Side-chain changes in a minibinder against an AbiEii/AbiGii family toxin

The target is a nucleotidyl transferase of the AbiEii/AbiGii toxin family from Sphingomonadales, possibly a single domain of the protein.

Target sequence: MTEVPTLAVARTFWEKVTILHALHHNGKLREGMSRHYYDVLMLDQAGITNEAMGRIDLLEQVVHNKSLMFADRSASYDTAVVGTLRLSPDGATWEKLERDYGAMSEMFMAAPPKFEALMKGLAAIEGTINGR

Starting minibinder: GRRPYYLSVFSFRDGGPTTWIFQFGPHHNLPSDAAELEAEAKKFFKEKVNKDLEVSVVETEKGTKFLIIESKKPISEKKILEAAKKFLKKLQ

Folding the sequences together gives this model.
């Protein structure tokens, strides 16, 4: 009945990656959403990227569900596939994201990376998942 | 500092369980044995929140532990987060 717990973590990785992808394309940043960028980096440091890359079907399921739930072409879900995923914000969103990240002391209950290091880490993850 | 990380809630549209995932950091004072942490979490969350919860702990090759809580019935995000805070406090 219930899925194996290890699959839940890999699915969570893809859930958050697709949030970052949508934000890259539509810039619809809301307060607190910078946490998703941090979470993807933390999942990667825990070794989850490799687990998730072994389960591309979970990415497909997540994208399928979000496409049905949110008929929002600005999110570019048709490009949310290995090879064209975007984890970094576009230039118009960058500064707003940086301010949101700096204000989130309650969400970062440990010393988080500086925003520049976070973005560098996400660019590296993007390269990994897209085969670059 | 001693701090929890947590991950977002997700569920599938076709009525799948609601899942909460909490990632522990290396600075947390946890039982070294993942099975012991799981047993403690099962007792706590089933007693304090809902006895029908599915509770498990997984550990990656890098030693990172995740607490995974699945529920067939909706539980508010506020309720599950408050329970998680109390659980971490109890482990101290």
């Amino acid at each position: 009945m219930t899925e194996v717990p290890t699959l839940a973590v890999a699915r969570t990785f893809w859930e958050k990656v697709t949030i970052l992808h949508a934000l890259h394309h539509n810039g619809k940043l809301r307060e607190g959403m910078s946490r998703h960028y941090y979470d993807v980096l933390m999942l990667d440091q825990a070794g989850i990227t490799n687990e998730a890359m072994g389960r591309i079907d979970l990415l497909e399921q997540v994208v399928h569900n979000k496409s049905l739930m949110f008929a929002d072409r600005s999110a570019s879900y048709d490009t949310a596939v290995v090879g064209t995923l975007r984890l970094s914000p576009d230039g118009a969103t960058w500064e707003k994201l940086e301010r949101d990240y700096g204000a989130m002391s309650e969400m970062f209950m440990a010393a988080p990376p500086k925003f520049e290091a976070l973005m560098k880490g996400l660019a590296a993850i993007e390269g990994t998942i897209n085969g670059r | 500092g001693r701090r929890p990380y947590y991950l977002s809630v997700f569920s599938f549209r076709d009525g799948g369980p609601t899942t909460w995932i909490f990632q522990f950091g290396p600075h947390h004072n946890l039982p070294s044995d993942a099975a012991e942490l799981e047993a403690e979490a099962k007792k706590f969350f089933k007693e304090k929140v809902n006895k029908d919860l599915e509770v498990s702990v997984v550990e990656t090759e890098k030693g990172t532990k995740f607490l995974i809580i699945e529920s067939k019935k909706p539980i508010s995000e506020k309720k599950i987060l408050e329970a998680a805070k109390k659980f971490l406090k109890k482990l101290q």

All structures and outcomes here are computed predictions, and none has been tested by experiment.

Step 1. The binder takes three swaps, R3L, I21L and F66A. Its R3 grazes target M109, I21 rests on A8 and V9, and F66 lies against V9, L43, A46 and I48. Predicted affinity is far lower, and the starting design remains the parent. The variant cannot be placed reliably on the target. Trading a ring for a methyl group could leave a hydrophobic gap, but the swaps cannot be judged separately.

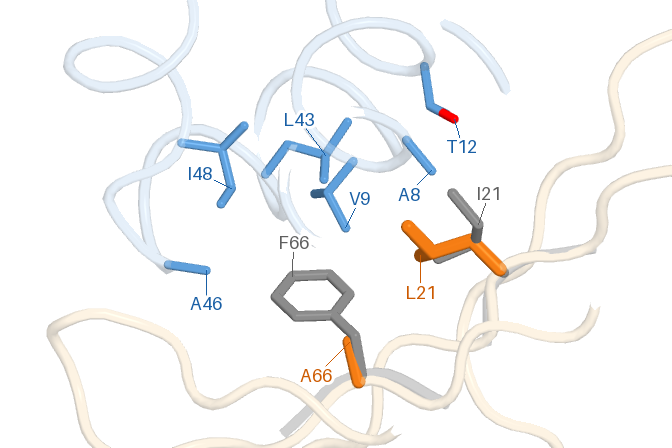
F66A and I21L near target A8, V9, L43, A46 and I48, with the variant laid onto the earlier pose (old side chains gray, new ones orange, target residues blue). Throughout, dashed lines are the polar contacts of just the one model drawn; the text goes by what most predictions agree on, which may be fewer bonds.

Step 2. F66K replaces the same ring, accompanied by R13F and E70L at binder positions with no stable target contact. The combination is expected to hurt greatly and is dropped. No dependable binding mode emerges. A lysine charge would plausibly sit poorly among the target's nonpolar side chains, although the other swaps may contribute.

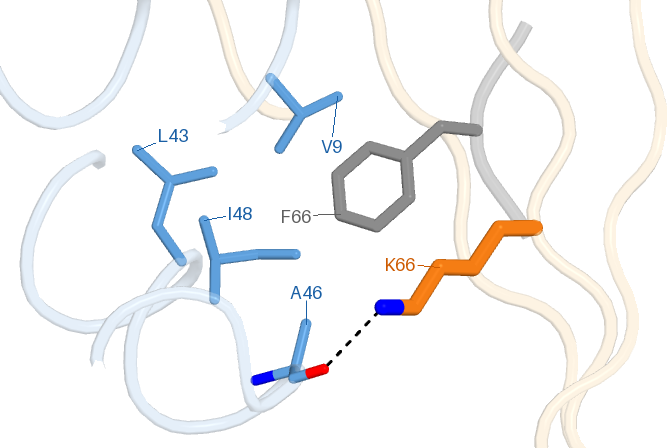
F66K beside target V9, L43, A46 and I48.

Step 3. The swaps are L7H, S8D and Q23I. Binder L7 leans on target K16, D39 and L43, S8 brushes T12 and K16, and Q23 hydrogen-bonds to the backbone of M42. Predicted affinity is lower, so the parent stays. With the variant's placement uncertain, the cause is unresolved, though histidine may be a poor substitute for leucine against L43.

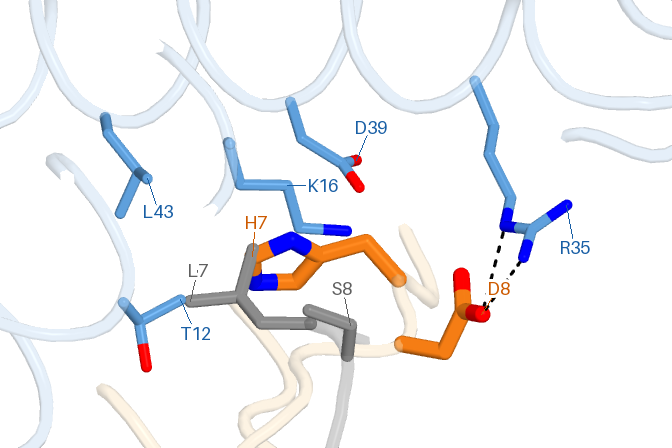
L7H and S8D near target T12, K16, D39 and L43.

Step 4. R3V, Y5Q and I21F alter the binder's slight touch on target M109, its tyrosine against Y38, and its isoleucine on A8 and V9. Together they are expected to hurt, and none is kept. Again the complex has no trustworthy arrangement. Losing an aromatic contact or crowding position 21 could each be responsible.

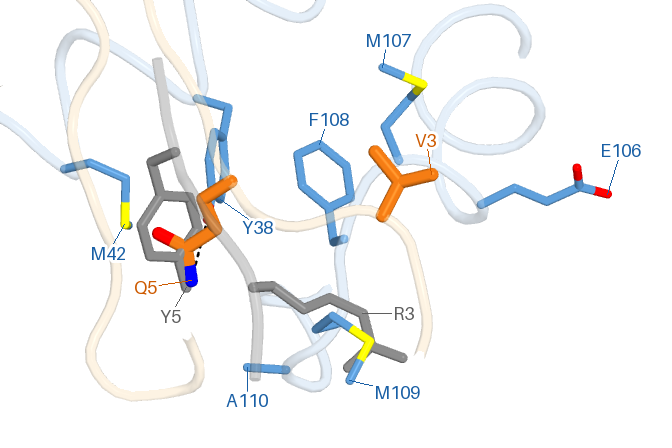
Y5Q and R3V near target Y38, F108 and M109.

Step 5. T60F, in the binder's third strand, replaces a threonine that hydrogen-bonds to the backbone of target A46. Predicted affinity is about the same, and threonine is retained. The ring settles against T6, I48 and E51, while binder K62 leaves G47. The new packing may simply offset the lost hydrogen bond.

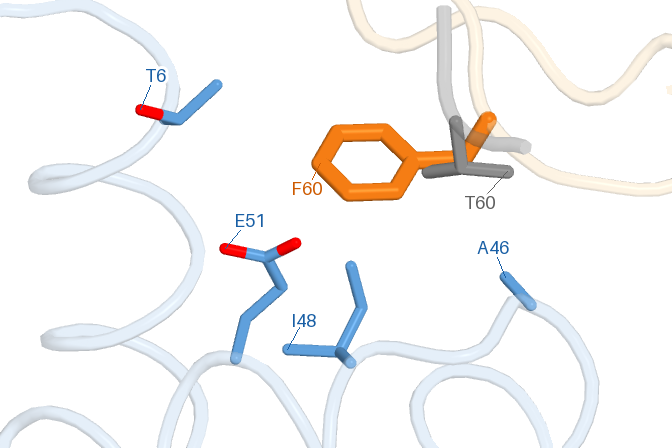
T60F among target T6, A46, I48 and E51.

Step 6. On the same strand, V58L lengthens a side chain that rests on target P5. This swap is expected to help, and the variant becomes the parent. L58 keeps P5 and also reaches M1 and V9. Elsewhere, binder Y6 takes over target Y38 from Y5 and meets F108. Leucine's extra reach probably covers more of the nonpolar surface at the target's N-terminus.

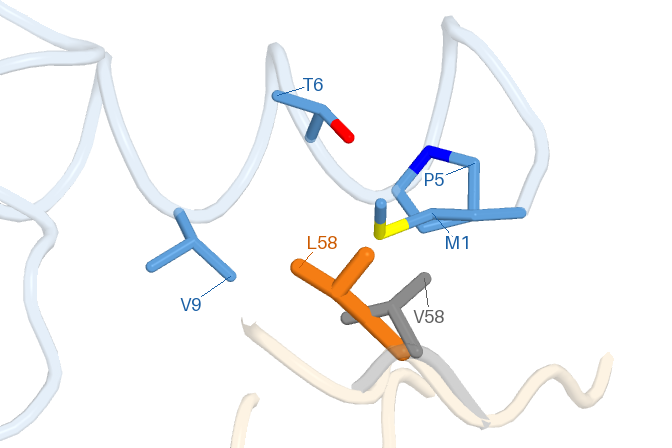
V58L with target M1, P5, T6 and V9.

Step 7. F12D, L58K and E59D come together. Binder F12 lies on target A8, R11 and E15, L58 covers M1, P5 and V9, and E59 only skims M1. Predicted affinity hardly moves, leaving the parent in place. Neither aspartate holds a contact, but K58 lies along P5, T6 and V9, hydrogen-bonds to T6 and forms a salt bridge with E51. Binder E77 pairs with target R35, while Y6 loses its packing and T60 its hydrogen bond. Polar gains may balance these losses.

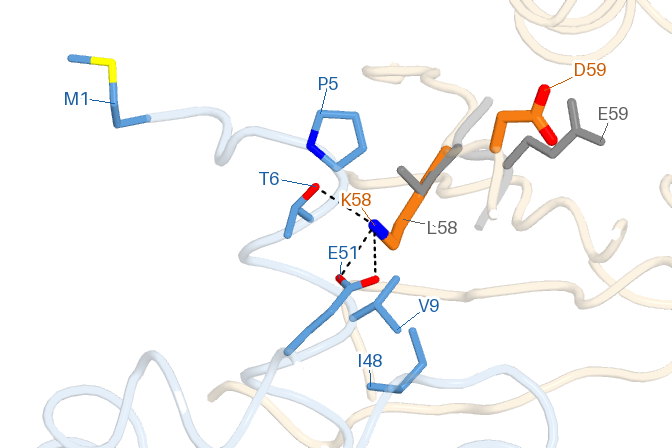
L58K and E59D near target M1, P5, T6, V9 and E51.

Step 8. F66M alone replaces the ring that spans target V9, L43, A46 and I48. It is expected to make little difference and is not adopted. M66 retains only V9, binder I21 gains T12, and Y6 leaves Y38 and F108. The ring is apparently dispensable here when a sizeable hydrophobic side chain takes its place.

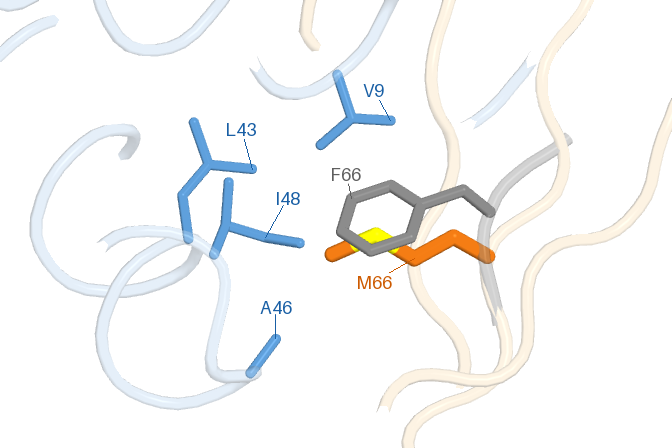
F66M facing target V9, L43, A46 and I48.

Step 9. F10G removes a side chain from the binder's first strand that lies against target T12, K16, D39 and L43. Predicted affinity is essentially unchanged, and the parent stands. G10 just grazes E15. Binder Y5 regains Y38 and I21 meets T12, while Y6 loses its packing and K62 leaves A46. Despite its broad contact, F10 seems to contribute little on balance, perhaps because the binder can resettle without it.

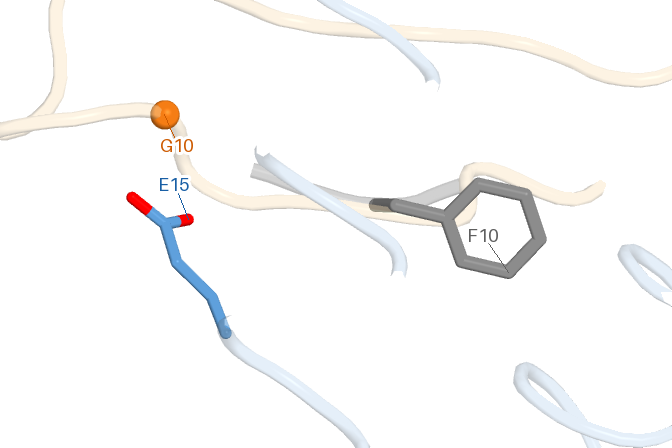
F10G near target E15, with the old binder laid onto the new pose.

Step 10. Y5L changes a binder loop residue that rests on target M109 in this parent. The swap is expected to be neutral, so tyrosine stays. L5 makes no lasting contact, which suggests that the touch on M109 is worth little.

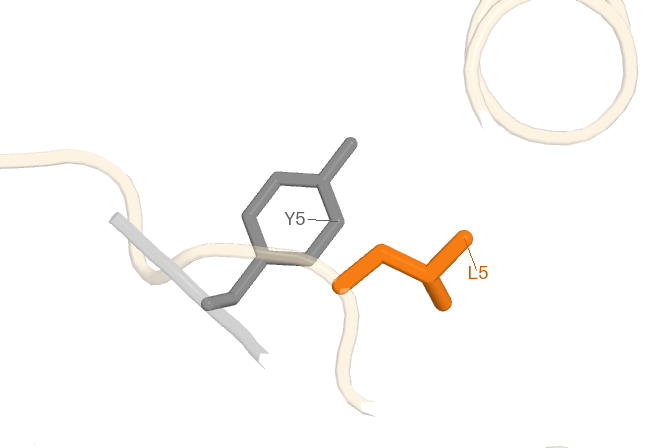
Y5L, with the old binder laid onto the new pose and no target residue close enough to draw.

Step 11. The swaps are F10D, I21V and Q23M. Binder F10 lies on target T12, K16, D39 and L43, I21 rests on A8 and V9, and Q23 bonds to the M42 backbone. Predicted affinity is much higher, and all three pass into the new parent. The binder shifts: D10 has no steady partner, V21 lightly touches V9 and T12, and M23 nestles against M42 and M109. Binder Y5 now lies on Y38 and D39 and hydrogen-bonds to D39, while Y6 loses its packing. Methionine plausibly suits its nonpolar neighbours, and smaller residues at 10 and 21 may permit a better seating, but no swap can be credited alone.

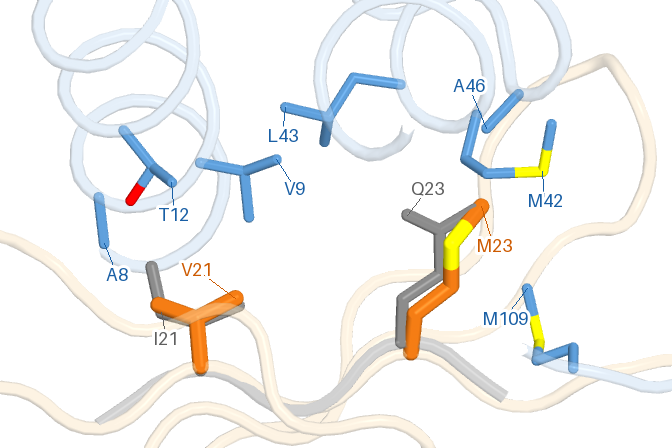
Q23M and I21V near target V9, T12, M42 and M109.

Step 12. L7Q puts an amide in place of the binder loop leucine, which now rests on target D39 and L43. It is expected to hurt badly and is discarded. Q7 only brushes K16 and D39. Binder F12 gains M69 and V21 gains A8, but L58 loses V9, and both T60 and K62 let go of A46. A polar side chain probably cannot replace leucine against L43, and the disturbance spreads across the interface.

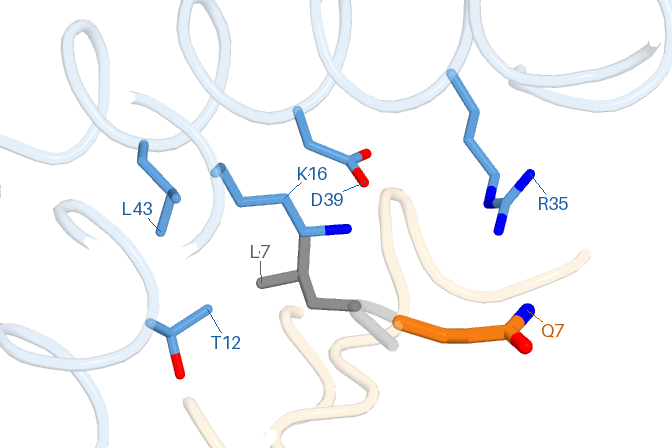
L7Q near target K16, D39 and L43.

Step 13. L7Y tries an aromatic ring at the same contact with target D39 and L43. Predicted affinity is far lower, and the parent is kept. Y7 still touches both residues, yet binder Y5 loses its packing and hydrogen bond with D39, and T60 loses its bond to A46. The larger side chain may keep its own contacts at the cost of displacing others.

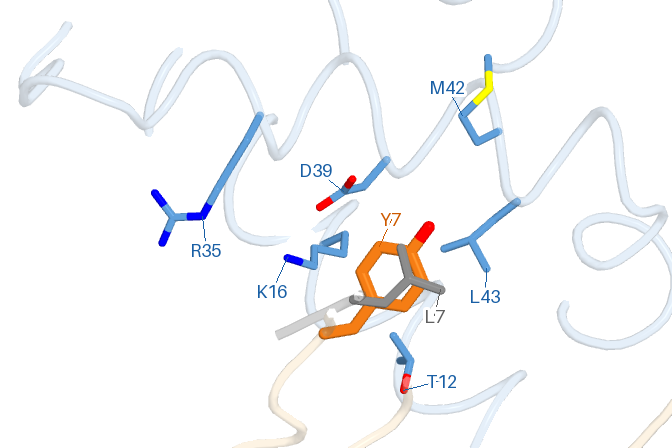
L7Y against target D39 and L43.

Step 14. L7I replaces the leucine on target D39 and L43 with its isomer. This is expected to hurt, and leucine stays. I7 has no stable contact, binder K62 leaves A46, and F12 picks up E15. Isoleucine branches closer to the backbone, so this result and the previous two suggest that the site depends on leucine's shape as well as its hydrophobicity.

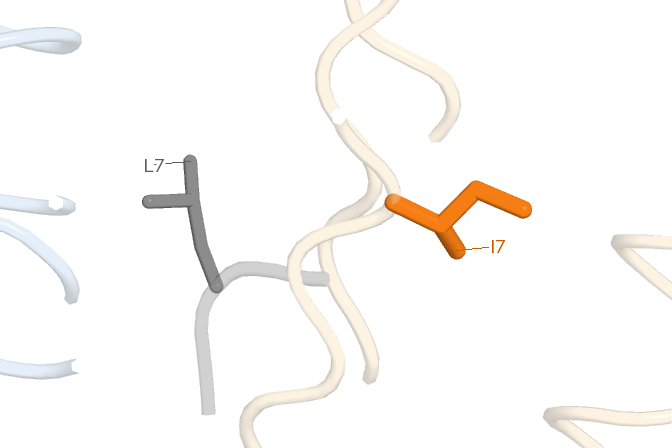
L7I, with the old binder laid onto the new pose and no target residue near enough to show.

Step 15. L58A, K62R and F66L are combined. Binder L58 covers target M1, P5 and V9, K62 leans on A46, and F66 spans V9, L43, A46 and I48. Predicted affinity is much lower, and the set is rejected. In a shifted pose, A58 keeps only P5 and L66 only V9. R62 lies on A46 and G47 and hydrogen-bonds to the backbone of D44 and Q45. Binder M23 gains L43, but H27 loses M109 and I68 loses A8. The new bonds may fail to repay the reduced hydrophobic cover, though the individual effects are unknown.

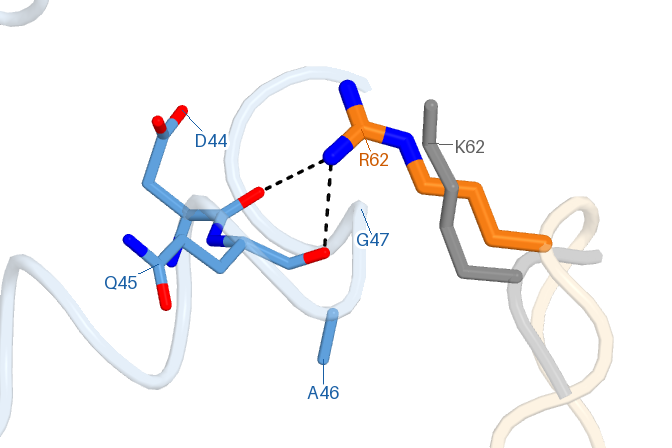
K62R beside target D44, Q45, A46 and G47.

Step 16. F12Y adds a hydroxyl to a binder ring that makes only glancing contact with target M69. The swap is expected to hurt, so the parent is unchanged. Y12 has no persistent partner, and the contacts offer little explanation for the decline.

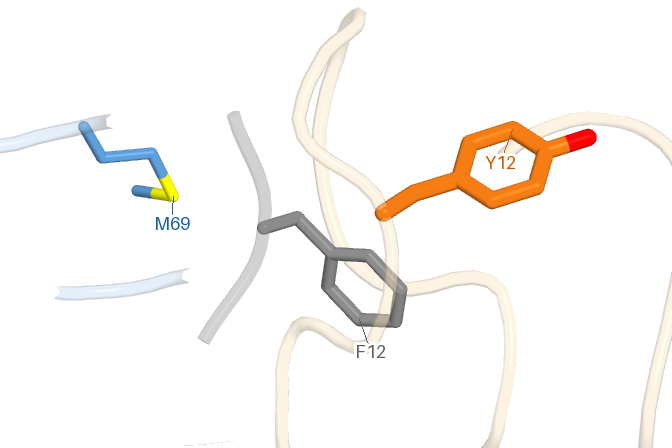
F12Y near target M69.

Step 17. D10N neutralizes a binder aspartate that has no steady contact with the target. Predicted affinity is higher, making this variant the parent. N10 hydrogen-bonds to target T12 and lies against T12 and E15. The binder shifts, and its Y6 replaces Y5 at the interface, resting on R35 and Y38 and hydrogen-bonding to D39. The amide probably suits this spot because it can donate a hydrogen bond and avoids placing a negative charge beside E15.

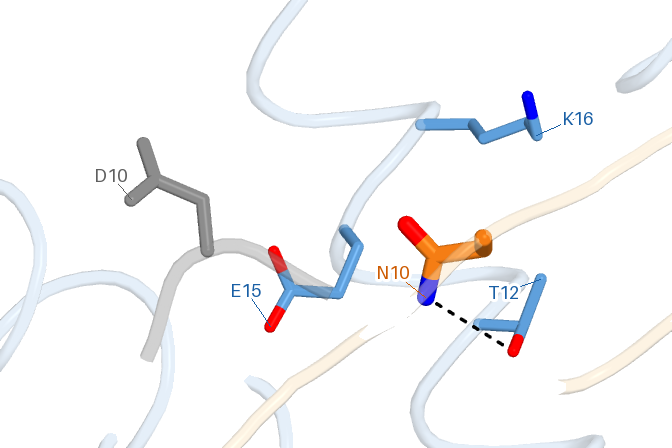
D10N near target T12, E15 and K16, with the old binder laid onto the new pose.

Step 18. L81E introduces a charge into the binder's second helix, at a leucine with no regular target contact. It is expected to hurt severely and is not carried forward. E81 finds no partner either, yet binder Y6 loses its packing on R35 and D39, and the backbone of binder V9 loses a hydrogen bond to target K16. The effect is presumably indirect, with leucine perhaps supporting the fold that presents these residues.

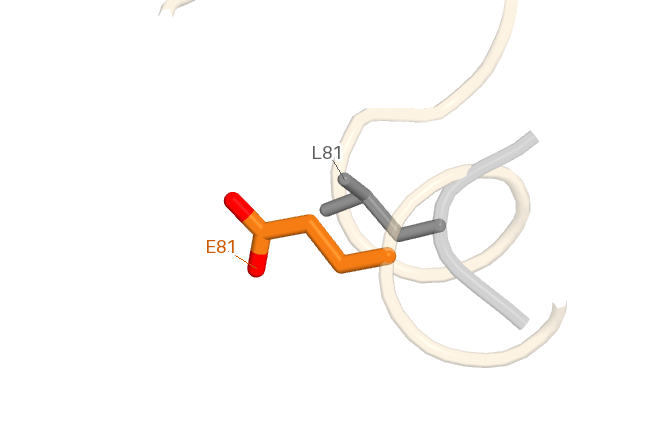
L81E, with no target residue within drawing range.

The best design is the parent from step 17, which differs from the start by F10N, I21V, Q23M and V58L. Its predicted affinity is far higher than that of the starting design, and its interface is modelled with confidence.

Final minibinder: GRRPYYLSVNSFRDGGPTTWVFMFGPHHNLPSDAAELEAEAKKFFKEKVNKDLEVSVLETEKGTKFLIIESKKPISEKKILEAAKKFLKKLQ

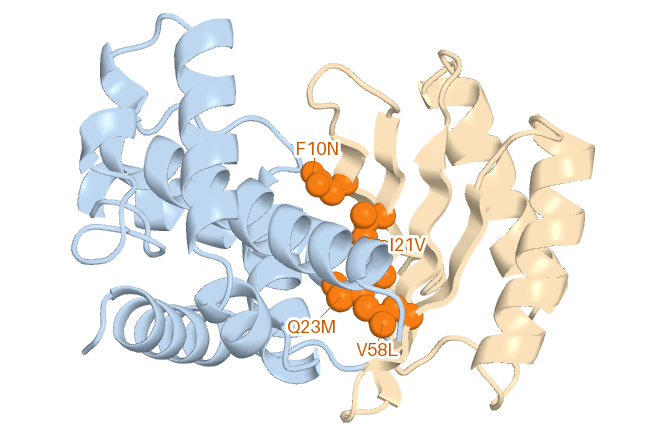
The final complex, with the target pale blue, the binder pale orange and the side chains that differ from the start as orange spheres.

For this target, the predictions favor hydrophobic cover over the patch formed by its M1, P5, A8, V9, L43, A46 and I48. Binder position 58 does better with leucine than valine, and 66 suits phenylalanine or methionine, with V21 and I68 alongside. M23 extends the cover to target M42 and L43, although its benefit is seen only in combination. At the edges, binder T60 and H27 hydrogen-bond to the backbones of target A46 and F108, while K62 and T64 rest on A46.

On the target's polar side, the predictions favor a neutral amide at binder position 10, beside target T12 and E15. Binder Y6 lies on R35, Y38 and F108 and joins S8 in hydrogen-bonding to D39. The binder's V9 backbone bonds to target K16, its F12 rests on A8 and R11, and its D14 forms a salt bridge with R11.

The predictions also favor keeping leucine at binder positions 7 and 81, although neither is among the final design's main contacts. Swaps to avoid are glutamine, tyrosine or isoleucine at 7, tyrosine at 12 and glutamate at 81. Alanine at 58 and alanine, lysine or leucine at 66 deserve caution, though each appears only alongside other swaps.